Designing a minibinder against a Colwelliaceae carrier domain-containing protein

The target is a carrier domain-containing protein from Colwelliaceae, possibly just one domain of it: MTSVQSSEQVSAQTTAQLIKLLIAIIPNYDESFWHAETELFGAIAEFDSMTLVTLIGEMEESFDITLDDDDISAENFASVASLTELVLERS

The starting binder is: RRRRRRLSRRRIRRRLVRLARRFEAVFRLMDPEIGPEVTRFLRAVADAGDGDLAELERLRDEILARVKGSVRDQLRRAFDVIIEALRAAQ

A model of the two together, with the target as the first chain:
Amino acid sequence: MTSVQSSEQVSAQTTAQLIKLLIAIIPNYDESFWHAETELFGAIAEFDSMTLVTLIGEMEESFDITLDDDDISAENFASVASLTELVLERS
Amino acid sequence: RRRRRRLSRRRIRRRLVRLARRFEAVFRLMDPEIGPEVTRFLRAVADAGDGDLAELERLRDEILARVKGSVRDQLRRAFDVIIEALRAAQ
Repeated sequence: MTSVQSSEQVSAQTTAQLIKLLIAIIPNYDESFWHAETELFGAIAEFDSMTLVTLIGEMEESFDITLDDDDISAENFASVASLTELVLERS
Repeated sequence: RRRRRRLSRRRIRRRLVRLARRFEAVFRLMDPEIGPEVTRFLRAVADAGDGDLAELERLRDEILARVKGSVRDQLRRAFDVIIEALRAAQ
């Protein structure tokens, strides 16, 4: 059954790719700041409107997904983990 | 490029409406009180015909006069991106 191991591998790959995007978009923090549980919206001041629009566009391009207006929520953007779940759901 | 001007304007407008909706969703997340104002601007972008930039600029200024704090600067940047893209597409 490939889905169990494949799902964990895809989740880890998705998280790693999201962290690469975040490092590029918010260069204020070093690499060790970013991990699966890092809090985003409401936790860091650099997460403003232009950063959010940029991140959303980079996510859509990097993962070949489409995010609708309802996907843009405090719950989905709360952490790296919640963003990973959102990407996996739209993949 | 001549007949493309007409089709290009419709295609560019659709892309800008999509961009405006994205800003609306982001601003609704950041400050729920300004969502309706961004929705007003979004509707104006969707309804704009040729030569309606002055009306969009007036609406931008009207909305910004009612918004306070740091979100005002962010909203101005978002509106200006959309208006300047429409201007360039003329």

Nothing here is measured in a lab; the structures and the effect of every change come from computer prediction.

Round 1 makes three changes in the binder's first helix: Arg22Phe, Phe27Ser and Leu29Trp. Arg22 lies against the target's Val53 and Ile56 and forms a salt bridge with its Glu60. Phe27 touches target Ser49, and Leu29 meets target Phe41, Ser73 and Ala74. Predicted affinity falls sharply, and the starting design remains the running best. The model cannot place this variant reliably. Lost charge pairing and crowding by the tryptophan are both plausible causes.

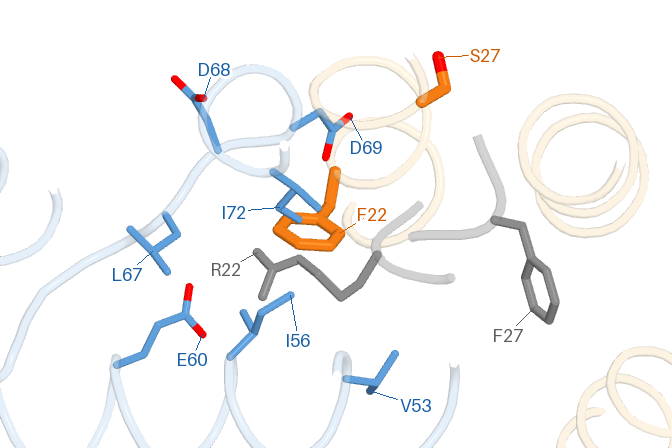
Arg22Phe and Phe27Ser laid onto the earlier pose, with old side chains in gray, new ones in orange and target residues, including Val53, Ile56 and Glu60, in blue. Here and below, any dashes link polar atoms that lie close in one sampled model; the discussion ignores those that don't recur across predictions.

Round 2 tries Arg21Lys, Val26Phe and Phe27Glu. Binder Arg21 only grazes target Asp69, Val26 nestles among target Ser49, Leu52 and Val53, and Phe27 also meets Ser49. The modelled interaction gets much weaker, so the set is dropped. No trustworthy complex emerges. A phenyl ring may be too big for the valine's space, and glutamate may suit an acidic target poorly.

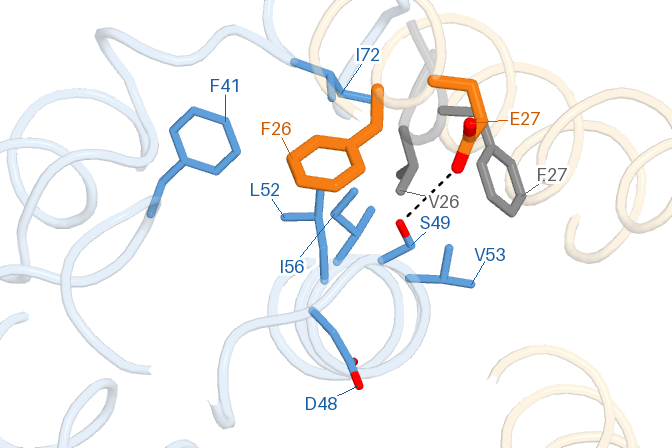
Val26Phe and Phe27Glu near target Asp48, Ser49, Leu52 and Val53.

Round 3 pairs Arg18His with Ala89Leu. Binder Arg18 has a salt bridge to target Glu60, while Ala89, in the fourth helix, has no lasting contact with the target. The pair is predicted to strengthen binding and becomes the running best. His18 just brushes Glu60 and Leu89 stays clear of the target, so the contacts do not explain the gain. That salt bridge does appear dispensable.

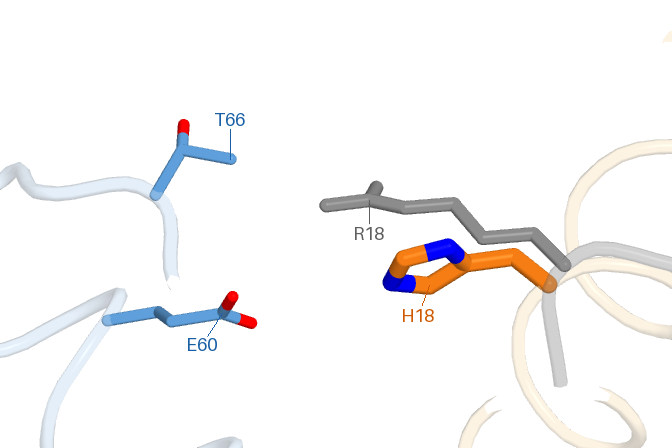
Arg18His with target Glu60 and Thr66.

In round 4 the single change is Gln74Arg, in the fourth helix. The glutamine rests on target Ser49 and hydrogen bonds to it, including to its backbone. Predicted affinity falls, and Gln74 stays. The arginine only skims target Ser49 and Met50. Binder Leu29 picks up target Ile72, but binder Arg77 loses a salt bridge to target Asp48. In this model, the arginine seems to give up polar contacts without finding a partner of its own.

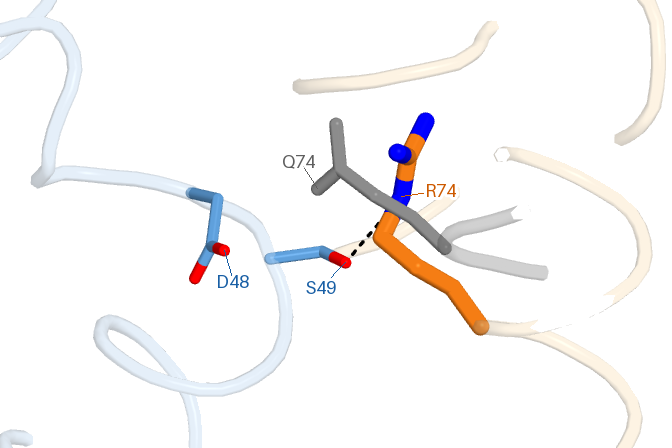
Gln74Arg beside target Asp48 and Ser49.

Round 5 combines Phe23Trp, Val26Tyr and Gln74Thr. Binder Phe23 covers target Met50 and Val53, Val26 sits against target Ser49, Leu52 and Val53, and Gln74 hydrogen bonds to Ser49. Together they are predicted to weaken binding greatly and are discarded. The binder has no dependable placement. As in round 2, an aromatic ring at 26 accompanies a large loss, which suggests limited room there, although neither round tests it alone.

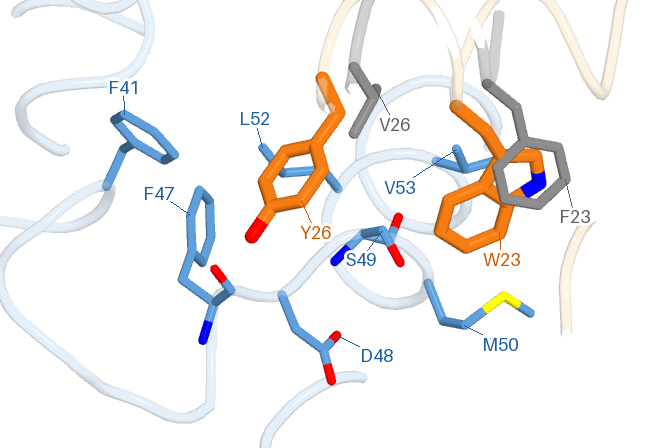
Val26Tyr and Phe23Trp laid onto the earlier pose, near target Ser49, Met50, Leu52 and Val53.

Round 6 tests Arg22Leu. In the running best, this arginine lies along target Val53, Ile56 and Ile72, pairs with Glu60 and Asp69, and hydrogen bonds to the backbone of Leu67. The modelled interaction gets weaker, so the arginine is retained. Leucine keeps only the Ile56 contact. Binder His18 gains a hydrogen bond to target Glu60 and Gln74 meets target Asp48, while Met30 loses target Leu52. In this setting, those gains apparently do not cover what the long, charged side chain supplied.

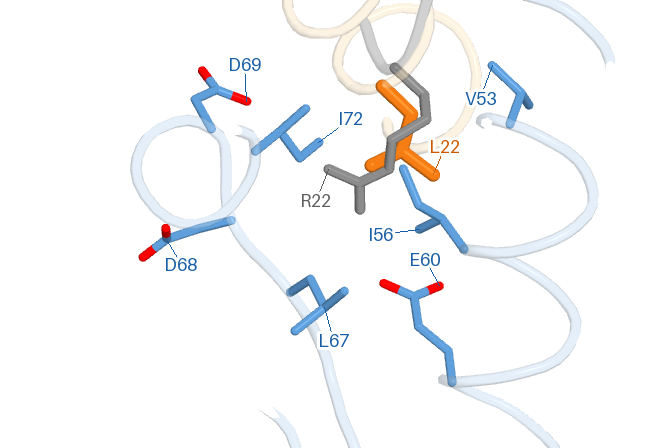
Arg22Leu with target Val53, Ile56, Glu60, Leu67, Asp69 and Ile72.

Round 7 brings Arg66Lys together with Gln74Arg. Binder Arg66, in the third helix, makes no stable target contact, and Gln74 still hydrogen bonds to target Ser49. Predicted affinity rises, and both changes are carried forward. Arg74 now forms a salt bridge with target Asp48 and leans on Met50. Binder Leu75 also reaches Met50 and Leu29 reaches target Ile72, although Arg77 loses Asp48 and Arg22 loses its bond to target Leu67. Arginine at 74 seems useful when it engages Asp48. The only sequence difference from round 4 is Lys66, which stays off the target, so its influence is unexplained.

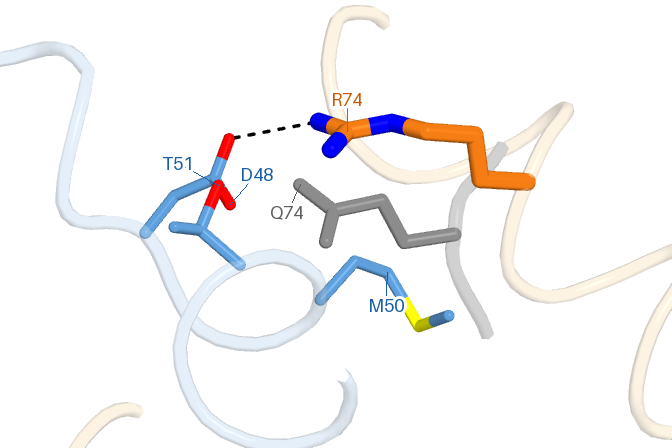
Gln74Arg with target Asp48, Met50 and Thr51, the old binder laid onto the new pose.

Round 8 makes the change Arg74Met, replacing the side chain that pairs with target Asp48 and touches Met50. This is predicted to weaken binding severely, and Arg74 stays. The model no longer settles on a complex. Methionine is long and flexible but can neither form a salt bridge nor match glutamine's hydrogen bonding, so this position probably needs a polar tip.

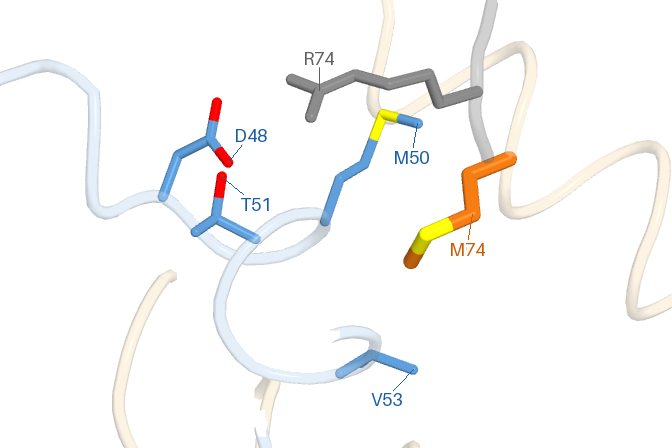
Arg74Met near target Asp48, Met50, Thr51 and Val53.

Round 9 is Gly35Ala, at a position in the binder's second helix with no persistent target contact. The modelled interaction gets stronger, giving a new running best. Ala35 does not engage the target either. Alanine favors a helix more than glycine does, so a steadier binder fold is a reasonable guess.

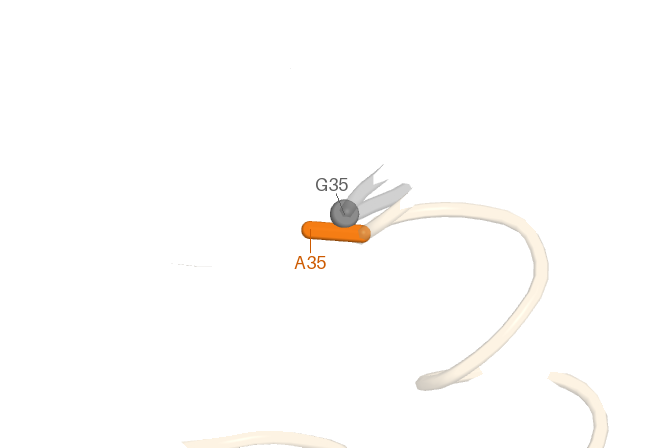
Gly35Ala, with no target residue close enough to draw.

Round 10 introduces Arg10Asp, Ala25Asn and Ala48Gly. Of these binder residues only Ala25 holds a contact, against target Asp69 and Ile72. Predicted affinity is about the same, and the changes are not kept. Asn25 preserves both contacts and adds a hydrogen bond to Asp69, and binder Glu24 no longer sits close to that like charge. The apparent gains may be too exposed to water to matter, or offset by the other changes.

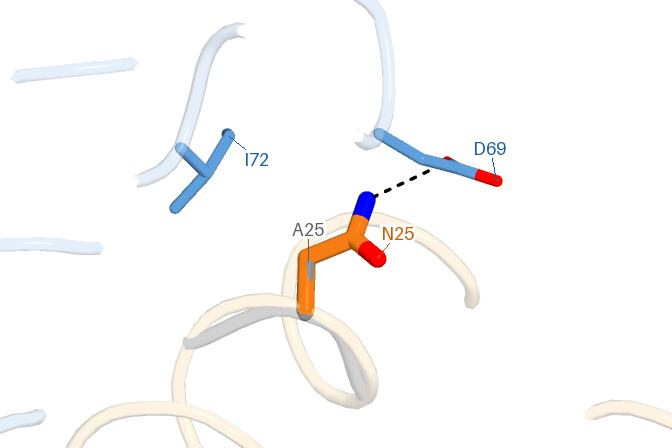
Ala25Asn against target Asp69 and Ile72.

Round 11 tries Arg22Val and Phe23Arg. Binder Arg22 currently touches target Val53 and Ile56 and pairs with Glu60, while Phe23 lies over target Met50 and Val53. Predicted affinity drops steeply, leaving the running best as it was. Val22 retains only Ile56, and Arg23 only Val53. Binder Val81 gains Met50 and Glu24 moves clear of target Asp69, but Val71 and Arg74 both lose target Asp48. A charge placed on the hydrophobic patch may be disturbing the neighboring contacts.

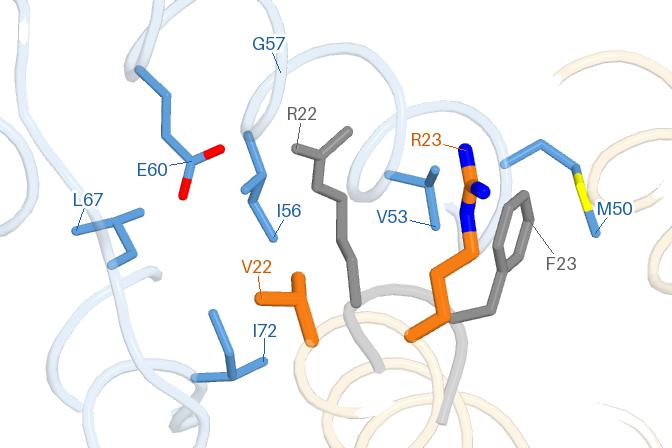
Arg22Val and Phe23Arg facing target Met50, Val53, Ile56 and Glu60.

Round 12 combines Arg11Glu and Val71Ile. Binder Arg11 has no regular contact with the target, and Val71 sits against target Asp48 and Met50. The combination is predicted to strengthen binding and is adopted. Ile71 touches the same residues, perhaps more snugly with its extra carbon. Glu11 stays off the target but could ease repulsion in the arginine-rich first helix. Either change might be responsible.

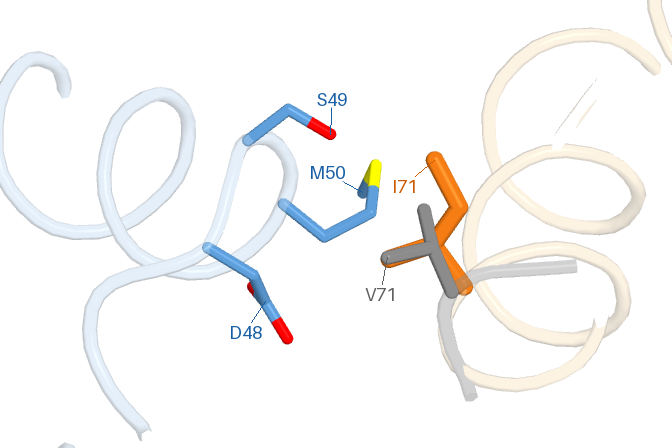
Val71Ile next to target Asp48, Ser49 and Met50.

Round 13 tests Arg1Ser at the binder's N-terminus, where the arginine has no settled contact with the target. The modelled interaction is essentially unchanged, and Arg1 stays. Serine makes no contact either, as fits a loose end outside the interface.

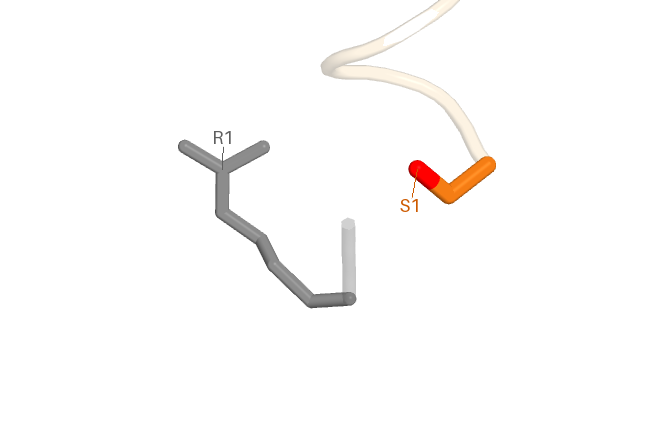
Arg1Ser, the old binder laid onto the new pose, with no target residue near enough to draw.

Round 14 makes Ala25Asn, Asp31Val and Leu59Ala. Binder Ala25 touches target Asp69 and Ile72, whereas Asp31, in a loop, and Leu59, in the third helix, have no steady partners on the target. The modelled interaction gets far weaker, and the set is rejected. The complex cannot be placed with confidence. Since Asn25 was tolerated in round 10, suspicion falls on the other two, which could unsettle the binder's own fold.

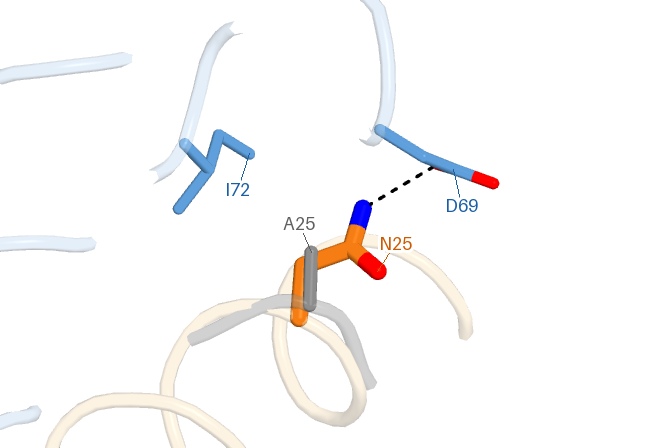
Ala25Asn with target Asp69 and Ile72.

Round 15 pairs Asp31Val with Leu53Val, in the binder's third helix. Neither original residue holds a contact with the target. Predicted affinity falls, so neither change is kept. Val31 lightly touches target Ser49 and the binder's Val53 makes no contact, which explains little. Aspartate often stabilizes turns and valine is a weaker helix former than leucine, so the cost may lie within the binder.

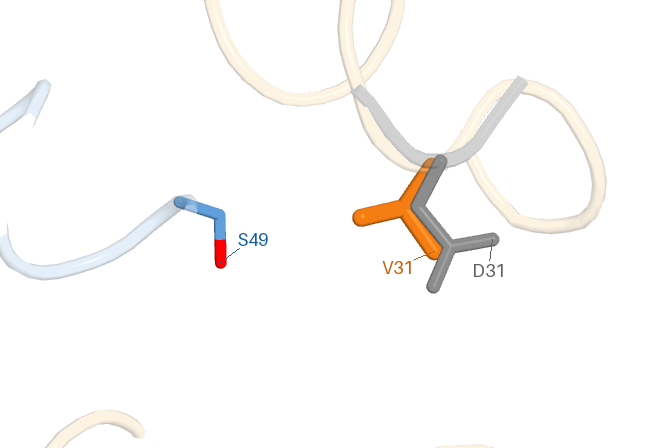
Asp31Val near target Ser49.

Round 16 combines Arg22Val, Phe23Ile and Glu37Asp. Binder Arg22 contacts target Val53, Ile56 and Glu60, Phe23 covers target Met50 and Val53, and Glu37 in the second helix has no lasting contact. Predicted affinity rises, and all three are kept. Val22 rests on Ile56 and Ile23 on Val53. Binder Arg28 gains a salt bridge to target Asp69 and Arg74 a hydrogen bond to target Thr51, while Ala25 loses Asp69. Round 11 also had Val22, so the contrast suggests that 23 should be hydrophobic, though the designs differ elsewhere too. Unlike in round 6, losing Arg22 is affordable, perhaps because these new polar contacts compensate.

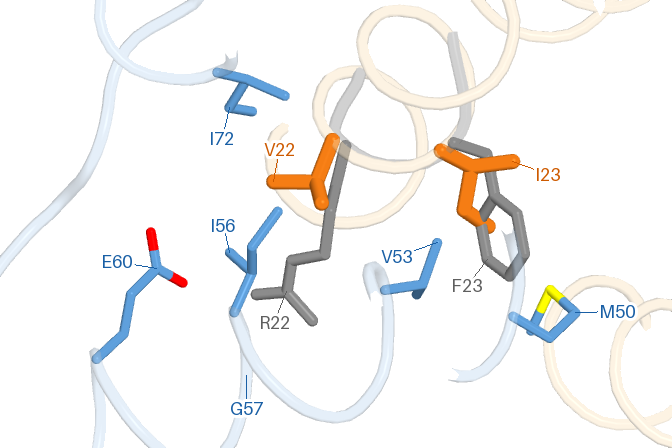
Arg22Val and Phe23Ile with target Met50, Val53, Ile56 and Glu60.

That design is the overall best, with a confidently modelled interface and a predicted affinity far above the start: RRRRRRLSRREIRRRLVHLARVIEAVFRLMDPEIAPDVTRFLRAVADAGDGDLAELERLRDEILAKVKGSIRDRLRRAFDVIIEALRALQ

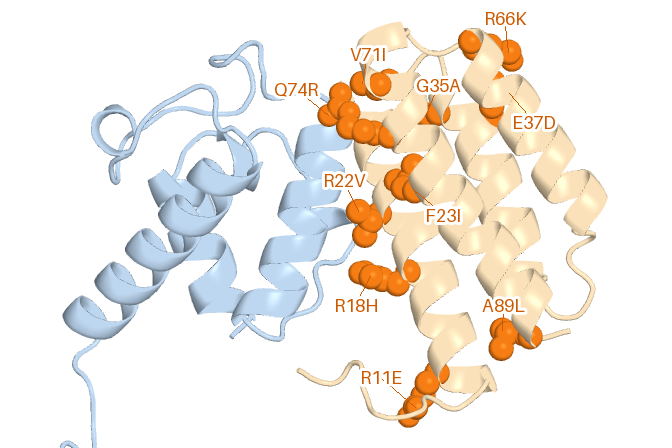
The final complex, with the target pale blue, the binder pale orange and the side chains that differ from the start as orange spheres.

For this target, the predictions favor a hydrophobic face on the binder's first helix, mostly of modest-sized side chains. Val22 and Ile23 cover target Ile56 and Val53, Val26 fits among target Ser49, Leu52 and Val53, and Ala25 meets target Ile72. Phe27 rests on target Ser49, while Leu29 and Met30 extend the face to target Phe41. From the fourth helix, Ile71 and Leu75 cover target Met50.

Around that face, the predictions favor polar partners for the target's acids. The best evidence is at binder position 74, where arginine does well when it reaches target Asp48 and methionine brings a large predicted loss. Binder Arg28 pairs with target Asp69, and His18 hydrogen bonds to target Glu60, where a salt bridge appears optional.

The predictions argue against a nonpolar side chain at binder position 74 and against swapping Arg22 for leucine alone. With less certainty, because the changes came in groups, they also disfavor aromatic rings at 26, a charge at 23, replacing Phe27 with serine or glutamate, valine at 31 and shortening the third helix's leucines. Away from the interface, they favor helix-friendly alanine over glycine at 35.